Mutating a minibinder against a RecB-family nuclease-like protein

The target is a RecB-family nuclease-like protein from Desulfurococcaceae. Its binding site spans a strand and the neighbouring loops and helices, with hydrophobic side chains lying among charged ones.

Target sequence: MYIALYSPSSIQKLMDFVKTVYVLDGLVPVVIKPIGAAAQIGVPEAHKVAIKQGKPLIVLPEVSDLRSVLGCERVFYIDESGVEAQLPEIVNTGGRVAILLGSGDQEPSRREVEGLEAVWPSNVPRGLPVTALTGVLVYEFYRRTVKP

Starting minibinder, 68 residues: NEEEEKEERRRILRAKANVIISYFLAEYAEKHGKEGLGELFAMFTALAAKVENEKDLDELVDYIDKYL

Folding the sequences together gives this model.
């Protein structure tokens, strides 16, 4: 499963995102349209982390590349105005799937997300910074491996 | 037009090359360890930037596979 961060401009936000996704095996961080210091400094630094851990890091120029390059069958755009869905339903989707997060620095345009499934996890409070929301998603994946 | 279509195709092919390099990192590290991996990454990403067509991508993929 891919977790994608849209257009970060902050080095720290990008680095925290990548490191958070790497906590679990089987999750692949994707960075779409990085800009400014995130693009010039953050992406090279994140690649050093990827190399050190021996894990994939994907950088893509466009949101549409989630489908056209990665072959994702479904893309969930996490949007506070999206259709409410239970967090287990979003993270338990089978097949080749991506979860797209706005960075808070830049949000994808209406045109960029037009064909995506805009959702909000109803058991998660609104207003979380993207790095915290990433942690919530990673925790839901982690919880799937823990049996009562 | 034709020139815009060619530019879009190059972009997609280069993105595909970079995805392949990203997965190479993980597979190489598992099989061979991490020594020298940064140098391989730098070389392959420089080659990916020169991909112009599908033949270039195929040749790069074959070249990368030799290191696995």
């Amino acid at each position: 499963m891919y977790i994608a961060l849209y257009s970060p401009s902050s080095i720290q936000k990008l680095m925290d995102f990548v490191k958070t996704v790497y906590v679990l095996d089987g999750l692949v961080p994707v960075v779409i349209k990085p800009i400014g210091a995130a693009a010039q400094i953050g992406v090279p630094e994140a690649h050093k982390v990827a190399i050190k851990q021996g894990k994939p890091l994907i950088v893509l120029p466009e949101v549409s590349d989630l489908r056209s390059v990665l072959g994702c069958e479904r893309v969930f755009y996490i949007d506070e105005s999206g259709v409410e869905a239970q967090l287990p339903e979003i993270v338990n989707t089978g097949g080749r799937v991506a979860i797209l997060l706005g960075s808070g620095d830049q949000e994808p345009s209406r045109r960029e997300v037009e064909g995506l499934e805009a959702v909000w996890p109803s058991n998660v409070p609104r207003g979380l910074p993207v790095t915290a929301l990433t942690g919530v998603l990673v925790y839901e994946f982690y919880r799937r491996t823990v049996k009562p | 037009n034709e020139e815009e279509e060619k530019e879009e195709r190059r972009r997609i092919l280069r993105a595909k090359a970079n995805v392949i390099i990203s997965y190479f990192l993980a597979e190489y590290a598992e099989k061979h360890g991490k020594e020298g991996l940064g140098e391989l990454f730098a070389m392959f990403t420089a080659l990916a930037a020169k991909v112009e067509n599908e033949k270039d991508l195929d040749e790069l993929v074959d070249y990368i596979d030799k290191y696995l």

Every structure and every effect on binding described here is computed rather than measured.

At the start, the binder's first helix supplies most of the interface. Its R11 forms a salt bridge with target D65, A15 and K16 rest against target V69, and V19 meets target I58 and L70. Binder S22 hydrogen-bonds to the backbone of target L57, and Y23 lies against target P56 and I58. Binder L25 joins L37 and F41 of the second helix around target I51. Each step mutates the working design, meaning the best so far, and is compared with it.

The first step makes L25→M and K34→H. The variant's predicted affinity for the target increases. M25 keeps leucine's contact with target I51. In the binder's loop, K34 touched target K52 and Q53 and hydrogen-bonded to the K52 backbone, whereas H34 touches both I51 and K52 and bonds to the backbone of each. The compact ring may anchor the loop better, though either mutation could be responsible. Both are carried forward.

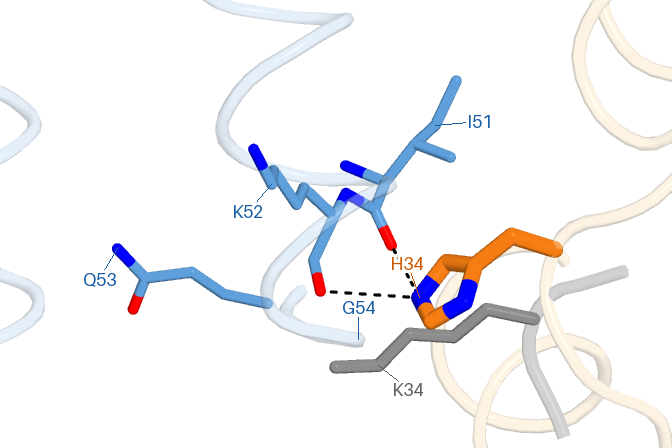
K34→H beside target I51, K52, Q53 and G54, with the old side chain gray, the new one orange and target residues blue. Dashes in these pictures mark polar contacts in a single prediction; the discussion ignores those that don't recur across predictions.

Next come R11→H and L37→Y. As far as binding goes, the pair is predicted to be strongly detrimental, and the binder can no longer be placed reliably. Histidine is shorter than arginine and mostly neutral, so it probably cannot keep the salt bridge to target D65. Tyrosine may also crowd target I51.

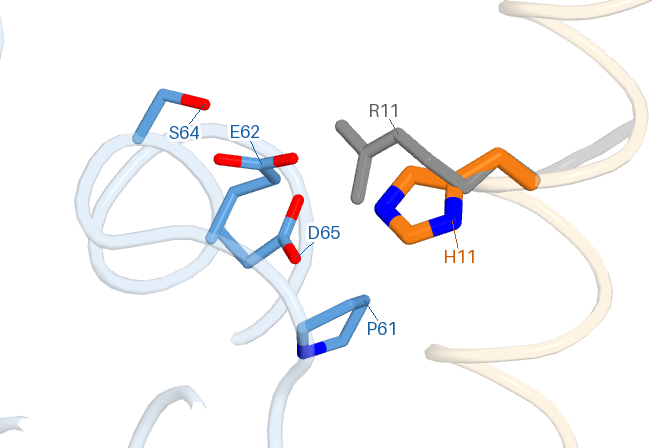
R11→H overlaid on the earlier pose, near target P61, E62 and D65.

Checked in silico, A29→E with F41→L looks like a downgrade. E29 reaches target G54, but L41 gives up phenylalanine's contact with target H47 and only grazes I51. Binder H34 also loses its hydrogen bonds to the target backbone. These losses seem to outweigh a new contact between M25 and target A50.

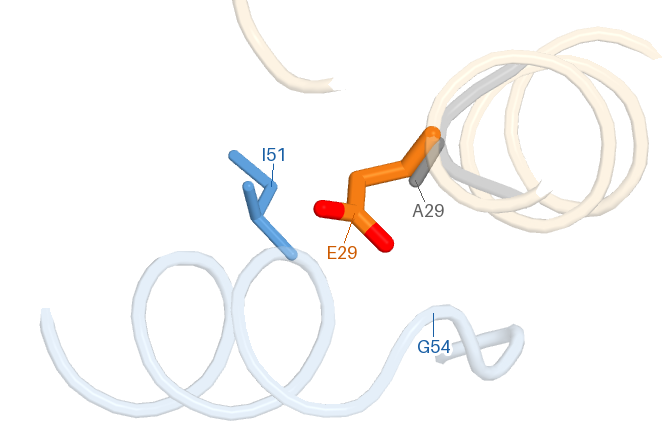
A29→E with target I51 and G54.

With I12→M and A15→M, predicted affinity falls sharply, and no dependable bound structure emerges. I12 only skimmed target S68 and V69, while A15 sat against V69. Two long side chains a helical turn apart may be too much for this patch.

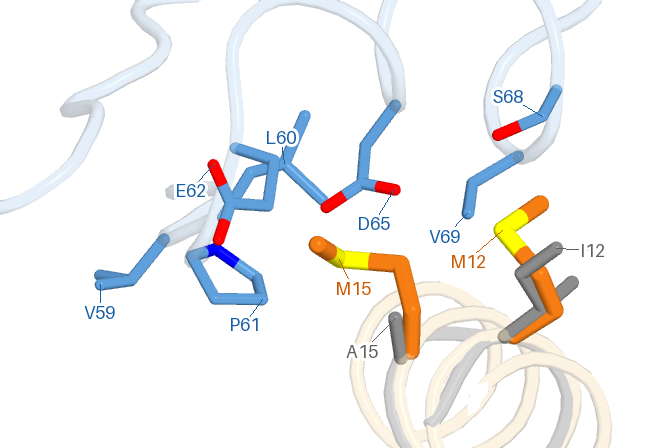
I12→M and A15→M overlaid on the earlier pose, near target P61, D65, S68 and V69.

The pair A15→L and F41→Y is about neutral for modelled binding. Leucine adds target P61 to alanine's contact with V69, and Y41 hydrogen-bonds to target H47. Meanwhile, binder R11 slips off target P61 and E62, and Y23 leaves target I58. Gains and losses may cancel, and the working design stays as it is.

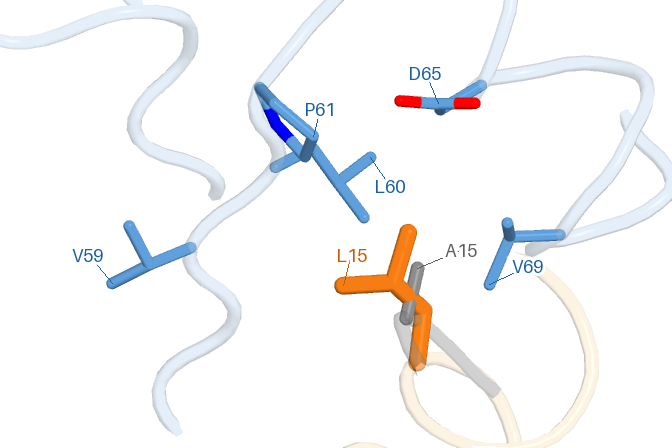
A15→L with target P61, D65 and V69.

In silico, I12→P with Y23→D looks like a major downgrade, leaving the binder's position uncertain. Proline tends to break helices. Aspartate puts a short, charged group where tyrosine covered the nonpolar target residues P56 and I58 and hydrogen-bonded to target Y2.

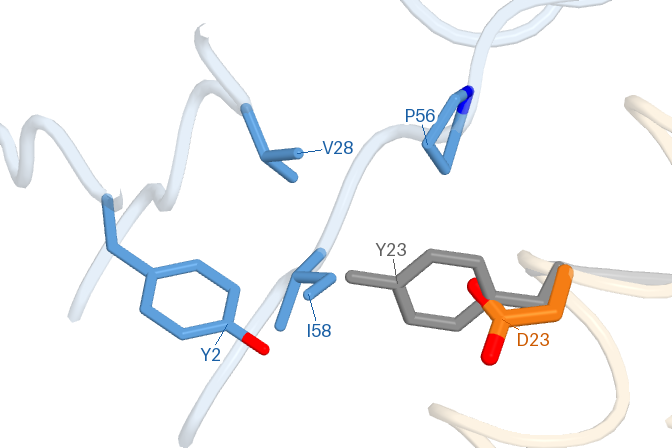
Y23→D overlaid on the earlier pose, near target Y2, P56 and I58.

The next step makes Y23→R and F41→Y, and computed affinity drops steeply. No reliable complex is found. Since Y41 was tolerated alongside L15, suspicion falls on arginine, whose charged tip seems a poor substitute for a ring against target P56 and I58.

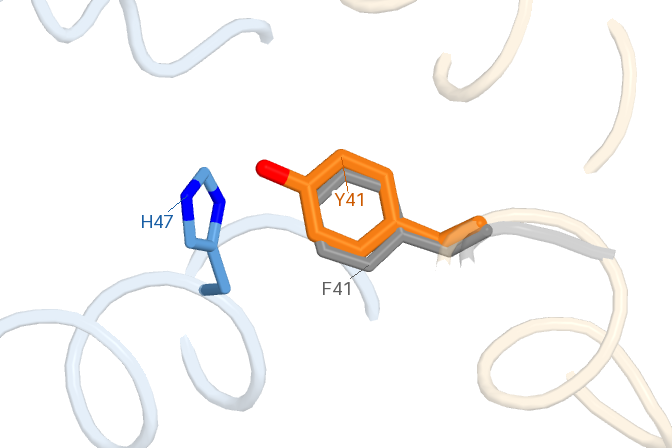
F41→Y overlaid on the earlier pose, beside target H47.

For binding, V19→Q with L37→S is predicted to be very harmful. The new contacts cannot be trusted, but the old ones were hydrophobic: V19 with target I58 and L70, and L37 with target I51. Polar replacements would plausibly weaken both patches at once.

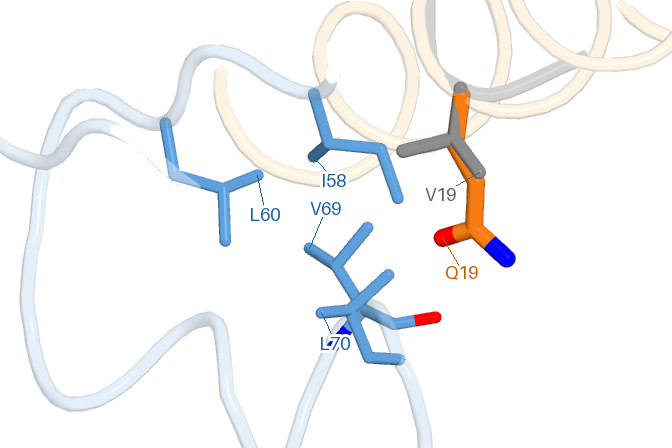
V19→Q overlaid on the earlier pose, near target I58, V69 and L70.

Modelled together, I12→H and F41→H look like a large downgrade. H12 settles against target S68 and V69, which isoleucine only brushed, and H41 keeps target H47 while adding I51. The contacts do not explain the loss, though partly burying polar rings may carry a cost.

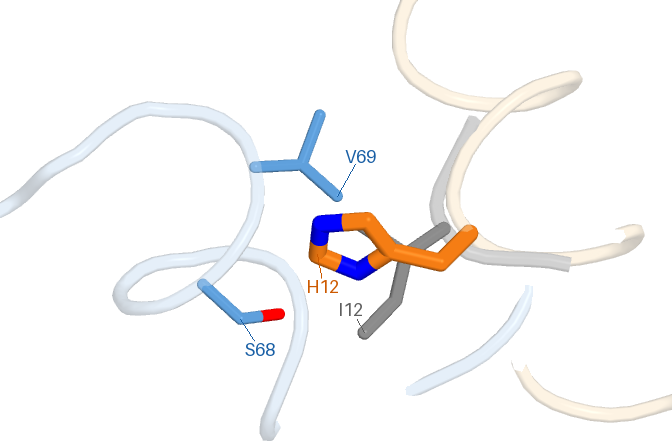
I12→H with target S68 and V69.

After A15→V and Y23→A, expected affinity is far lower, and the binder finds no convincing placement. Alanine removes the ring that covered target P56 and I58. Valine, facing target V69, branches close to the backbone and suits a helix less well than alanine.

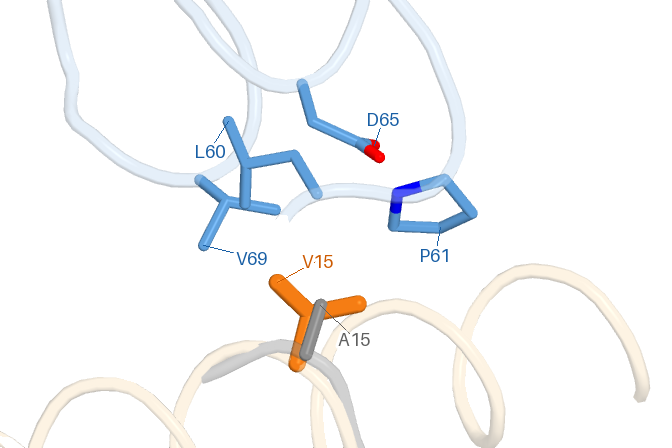
A15→V with target L60, P61, D65 and V69.

Combining Y23→I with F41→N is severely detrimental to predicted binding, and the bound arrangement is unresolved. The binder loses aromatic rings that met target P56 and H47, and the smaller replacements probably cannot cover the same surface.

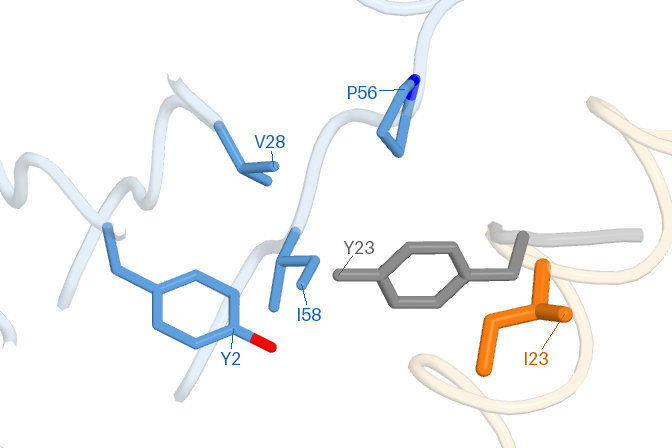
Y23→I with target Y2, V28, P56 and I58.

By computation, K16→M with Y23→V looks like a steep downgrade, with no trustworthy complex. Methionine could in principle mimic lysine's hydrocarbon stem against target V69. Valine seems the likelier problem, since it lacks both tyrosine's reach and its hydroxyl for target Y2.

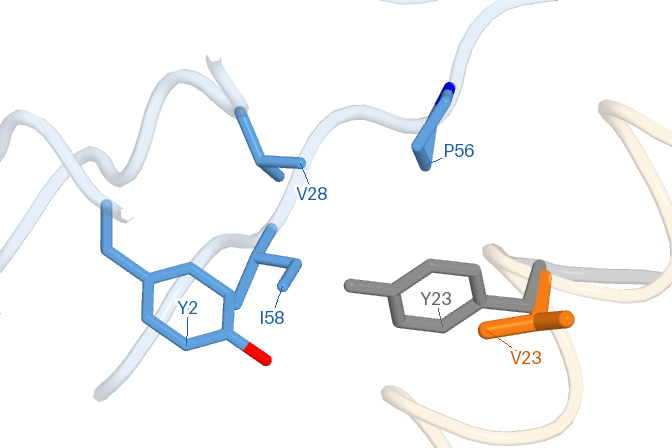
Y23→V overlaid on the earlier pose, near target Y2, P56 and I58.

The following step pairs A15→L with E30→K. Predicted affinity rises. L15 again spans target P61 and V69, with the same losses at binder R11 and Y23, and S22 now touches target P56. Position 30 makes no lasting contact before or after. Because L15 was neutral alongside Y41, its partner mutation appears to matter, although the contacts do not show how lysine would help. Both mutations join the working design.

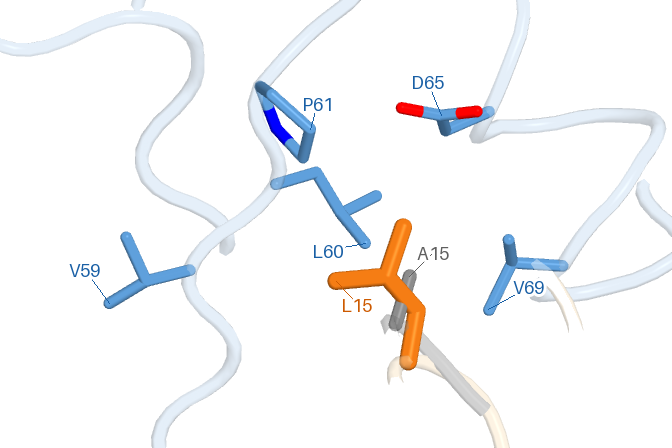
A15→L beside target V59, P61 and V69.

As for S22→L and L37→F, the modelled effect on binding is strongly negative, and the binder's placement becomes doubtful. Leucine has no hydroxyl to keep serine's hydrogen bond to the backbone of target L57, and its bulk may push the helix away. Phenylalanine may fit poorly beside target I51.

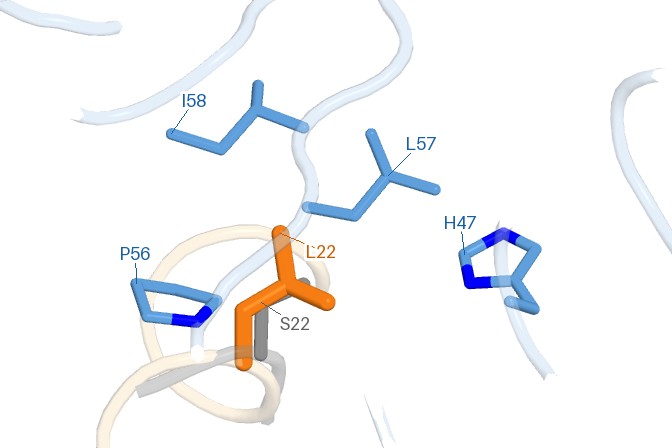
S22→L overlaid on the earlier pose, near target H47, P56 and L57.

Checked in silico, K16→L with H34→N looks much worse and yields no credible bound structure. K16 lay against target V69, while H34 held target I51 and K52 through both packing and backbone hydrogen bonds. Asparagine can form such bonds but may lack the ring's reach and surface.

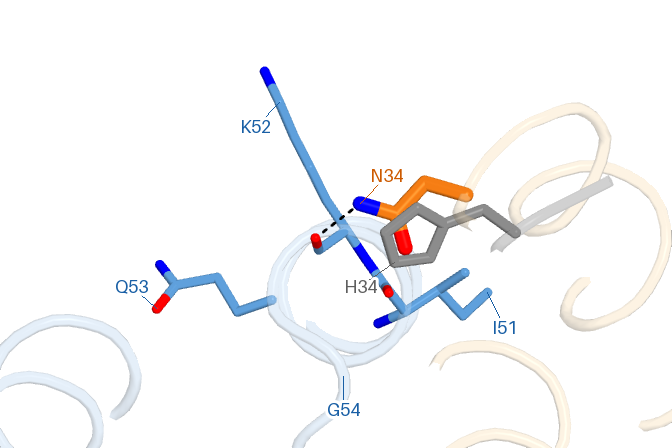
H34→N with target I51, K52, Q53 and G54.

With I20→D and G38→E, computed affinity increases. Neither position holds a steady contact with the target, before or after. Elsewhere, binder A29 gains target I51 and K30 gains target G54, while S22 leaves target P56 and H34 loses its bond to the target K52 backbone. The benefit seems indirect, perhaps from a small shift in seating or from attraction to the target's lysines. Both mutations are kept.

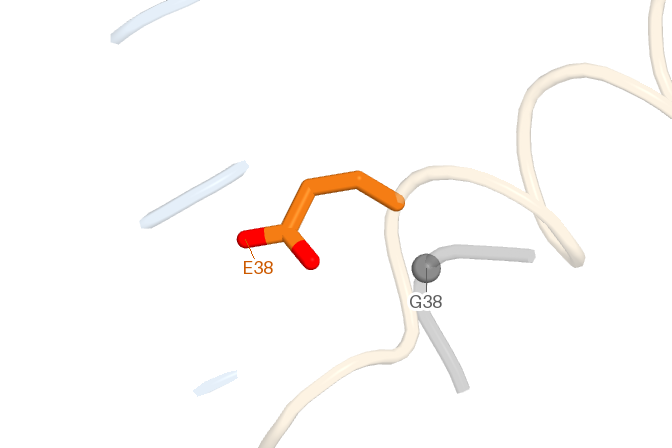
G38→E, with no target residue close enough to be drawn.

Together, Y23→I and L37→N are highly detrimental to predicted binding. I23 hardly reaches target P56, where tyrosine rested, although N37 still meets target I51. Binder I12, A29 and K30 lose their contacts too, suggesting that the first helix loosens along its length.

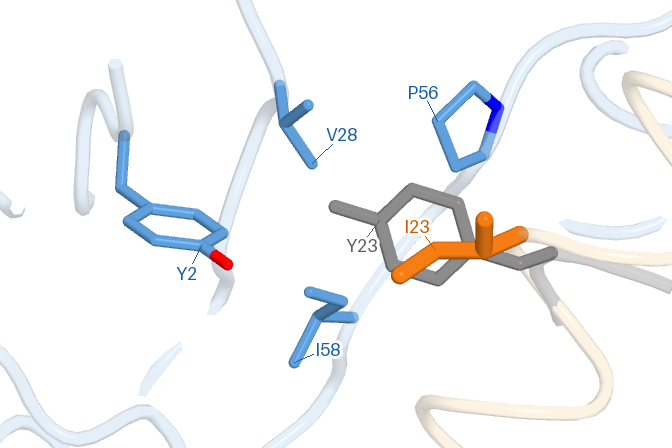
Y23→I beside target Y2, P56 and I58.

In the model, I12→P with Y23→K looks like a severe downgrade, and no clear binding mode remains. Proline probably distorts the helix where I12 now touches target S68, and flexible, charged lysine offers target P56 no flat face.

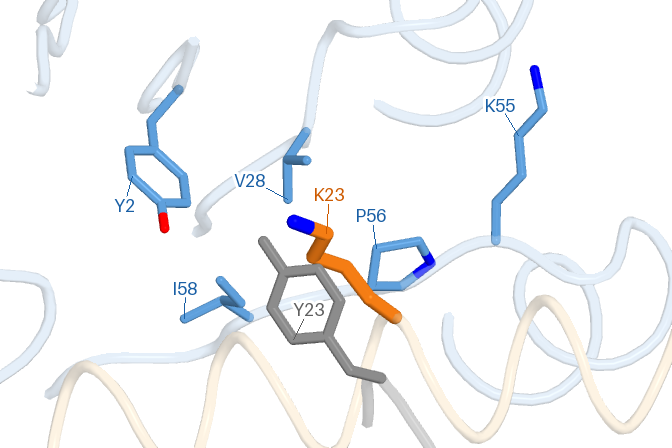
Y23→K overlaid on the earlier pose, near target K55, P56 and I58.

With Y23→S and K30→E, predicted affinity decreases greatly. S23 loses target P56 and E30 loses target G54. Binder M25 and A29 also leave target I51, and A26 leaves target P56. H34 regains its bond to the target K52 backbone, which is apparently too little to compensate.

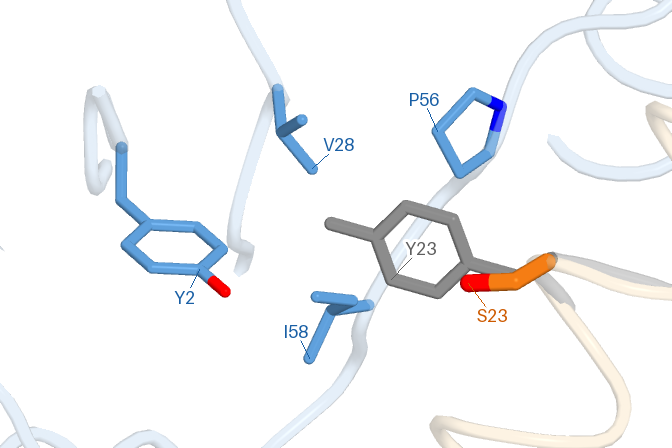
Y23→S with target Y2, V28, P56 and I58.

The best design carries A15→L, I20→D, L25→M, E30→K, K34→H and G38→E. It is predicted to bind far better than the starting design, and its interface is modelled with confidence.

Final sequence: NEEEEKEERRRILRLKANVDISYFMAEYAKKHGHEGLEELFAMFTALAAKVENEKDLDELVDYIDKYL

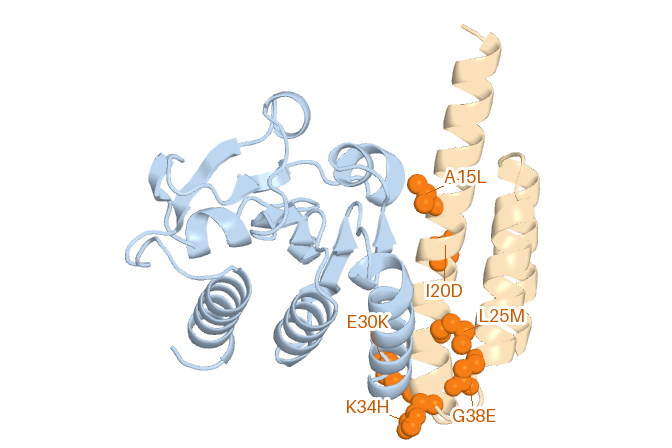
The final complex, with the target pale blue, the binder pale orange and side chains that differ from the start as orange spheres.

Against this target, the predictions favor an unbroken first helix with a largely hydrophobic face. Binder L15 covers target P61 and V69, V19 covers target I58 and L70, and M25 and A29 join L37 around target I51. Aromatic rings are preferred at binder position 23, against target P56, and at 41, against target H47, where phenylalanine is retained and tyrosine seems tolerable. The favored polar residues are R11 for target D65, a small S22 for the backbone of target L57, and H34 beside target I51 and K52. Acidic residues at binder positions 20 and 38 are favored as a pair, even without direct contact.

The predictions most consistently disfavor designs that replace Y23, whether with a small, branched or charged residue. They also argue against proline in the first helix, polar residues at 19 and 37, and added bulk at 22 and 37. Because every mutation was tried with a partner, each of these single-position preferences remains an inference.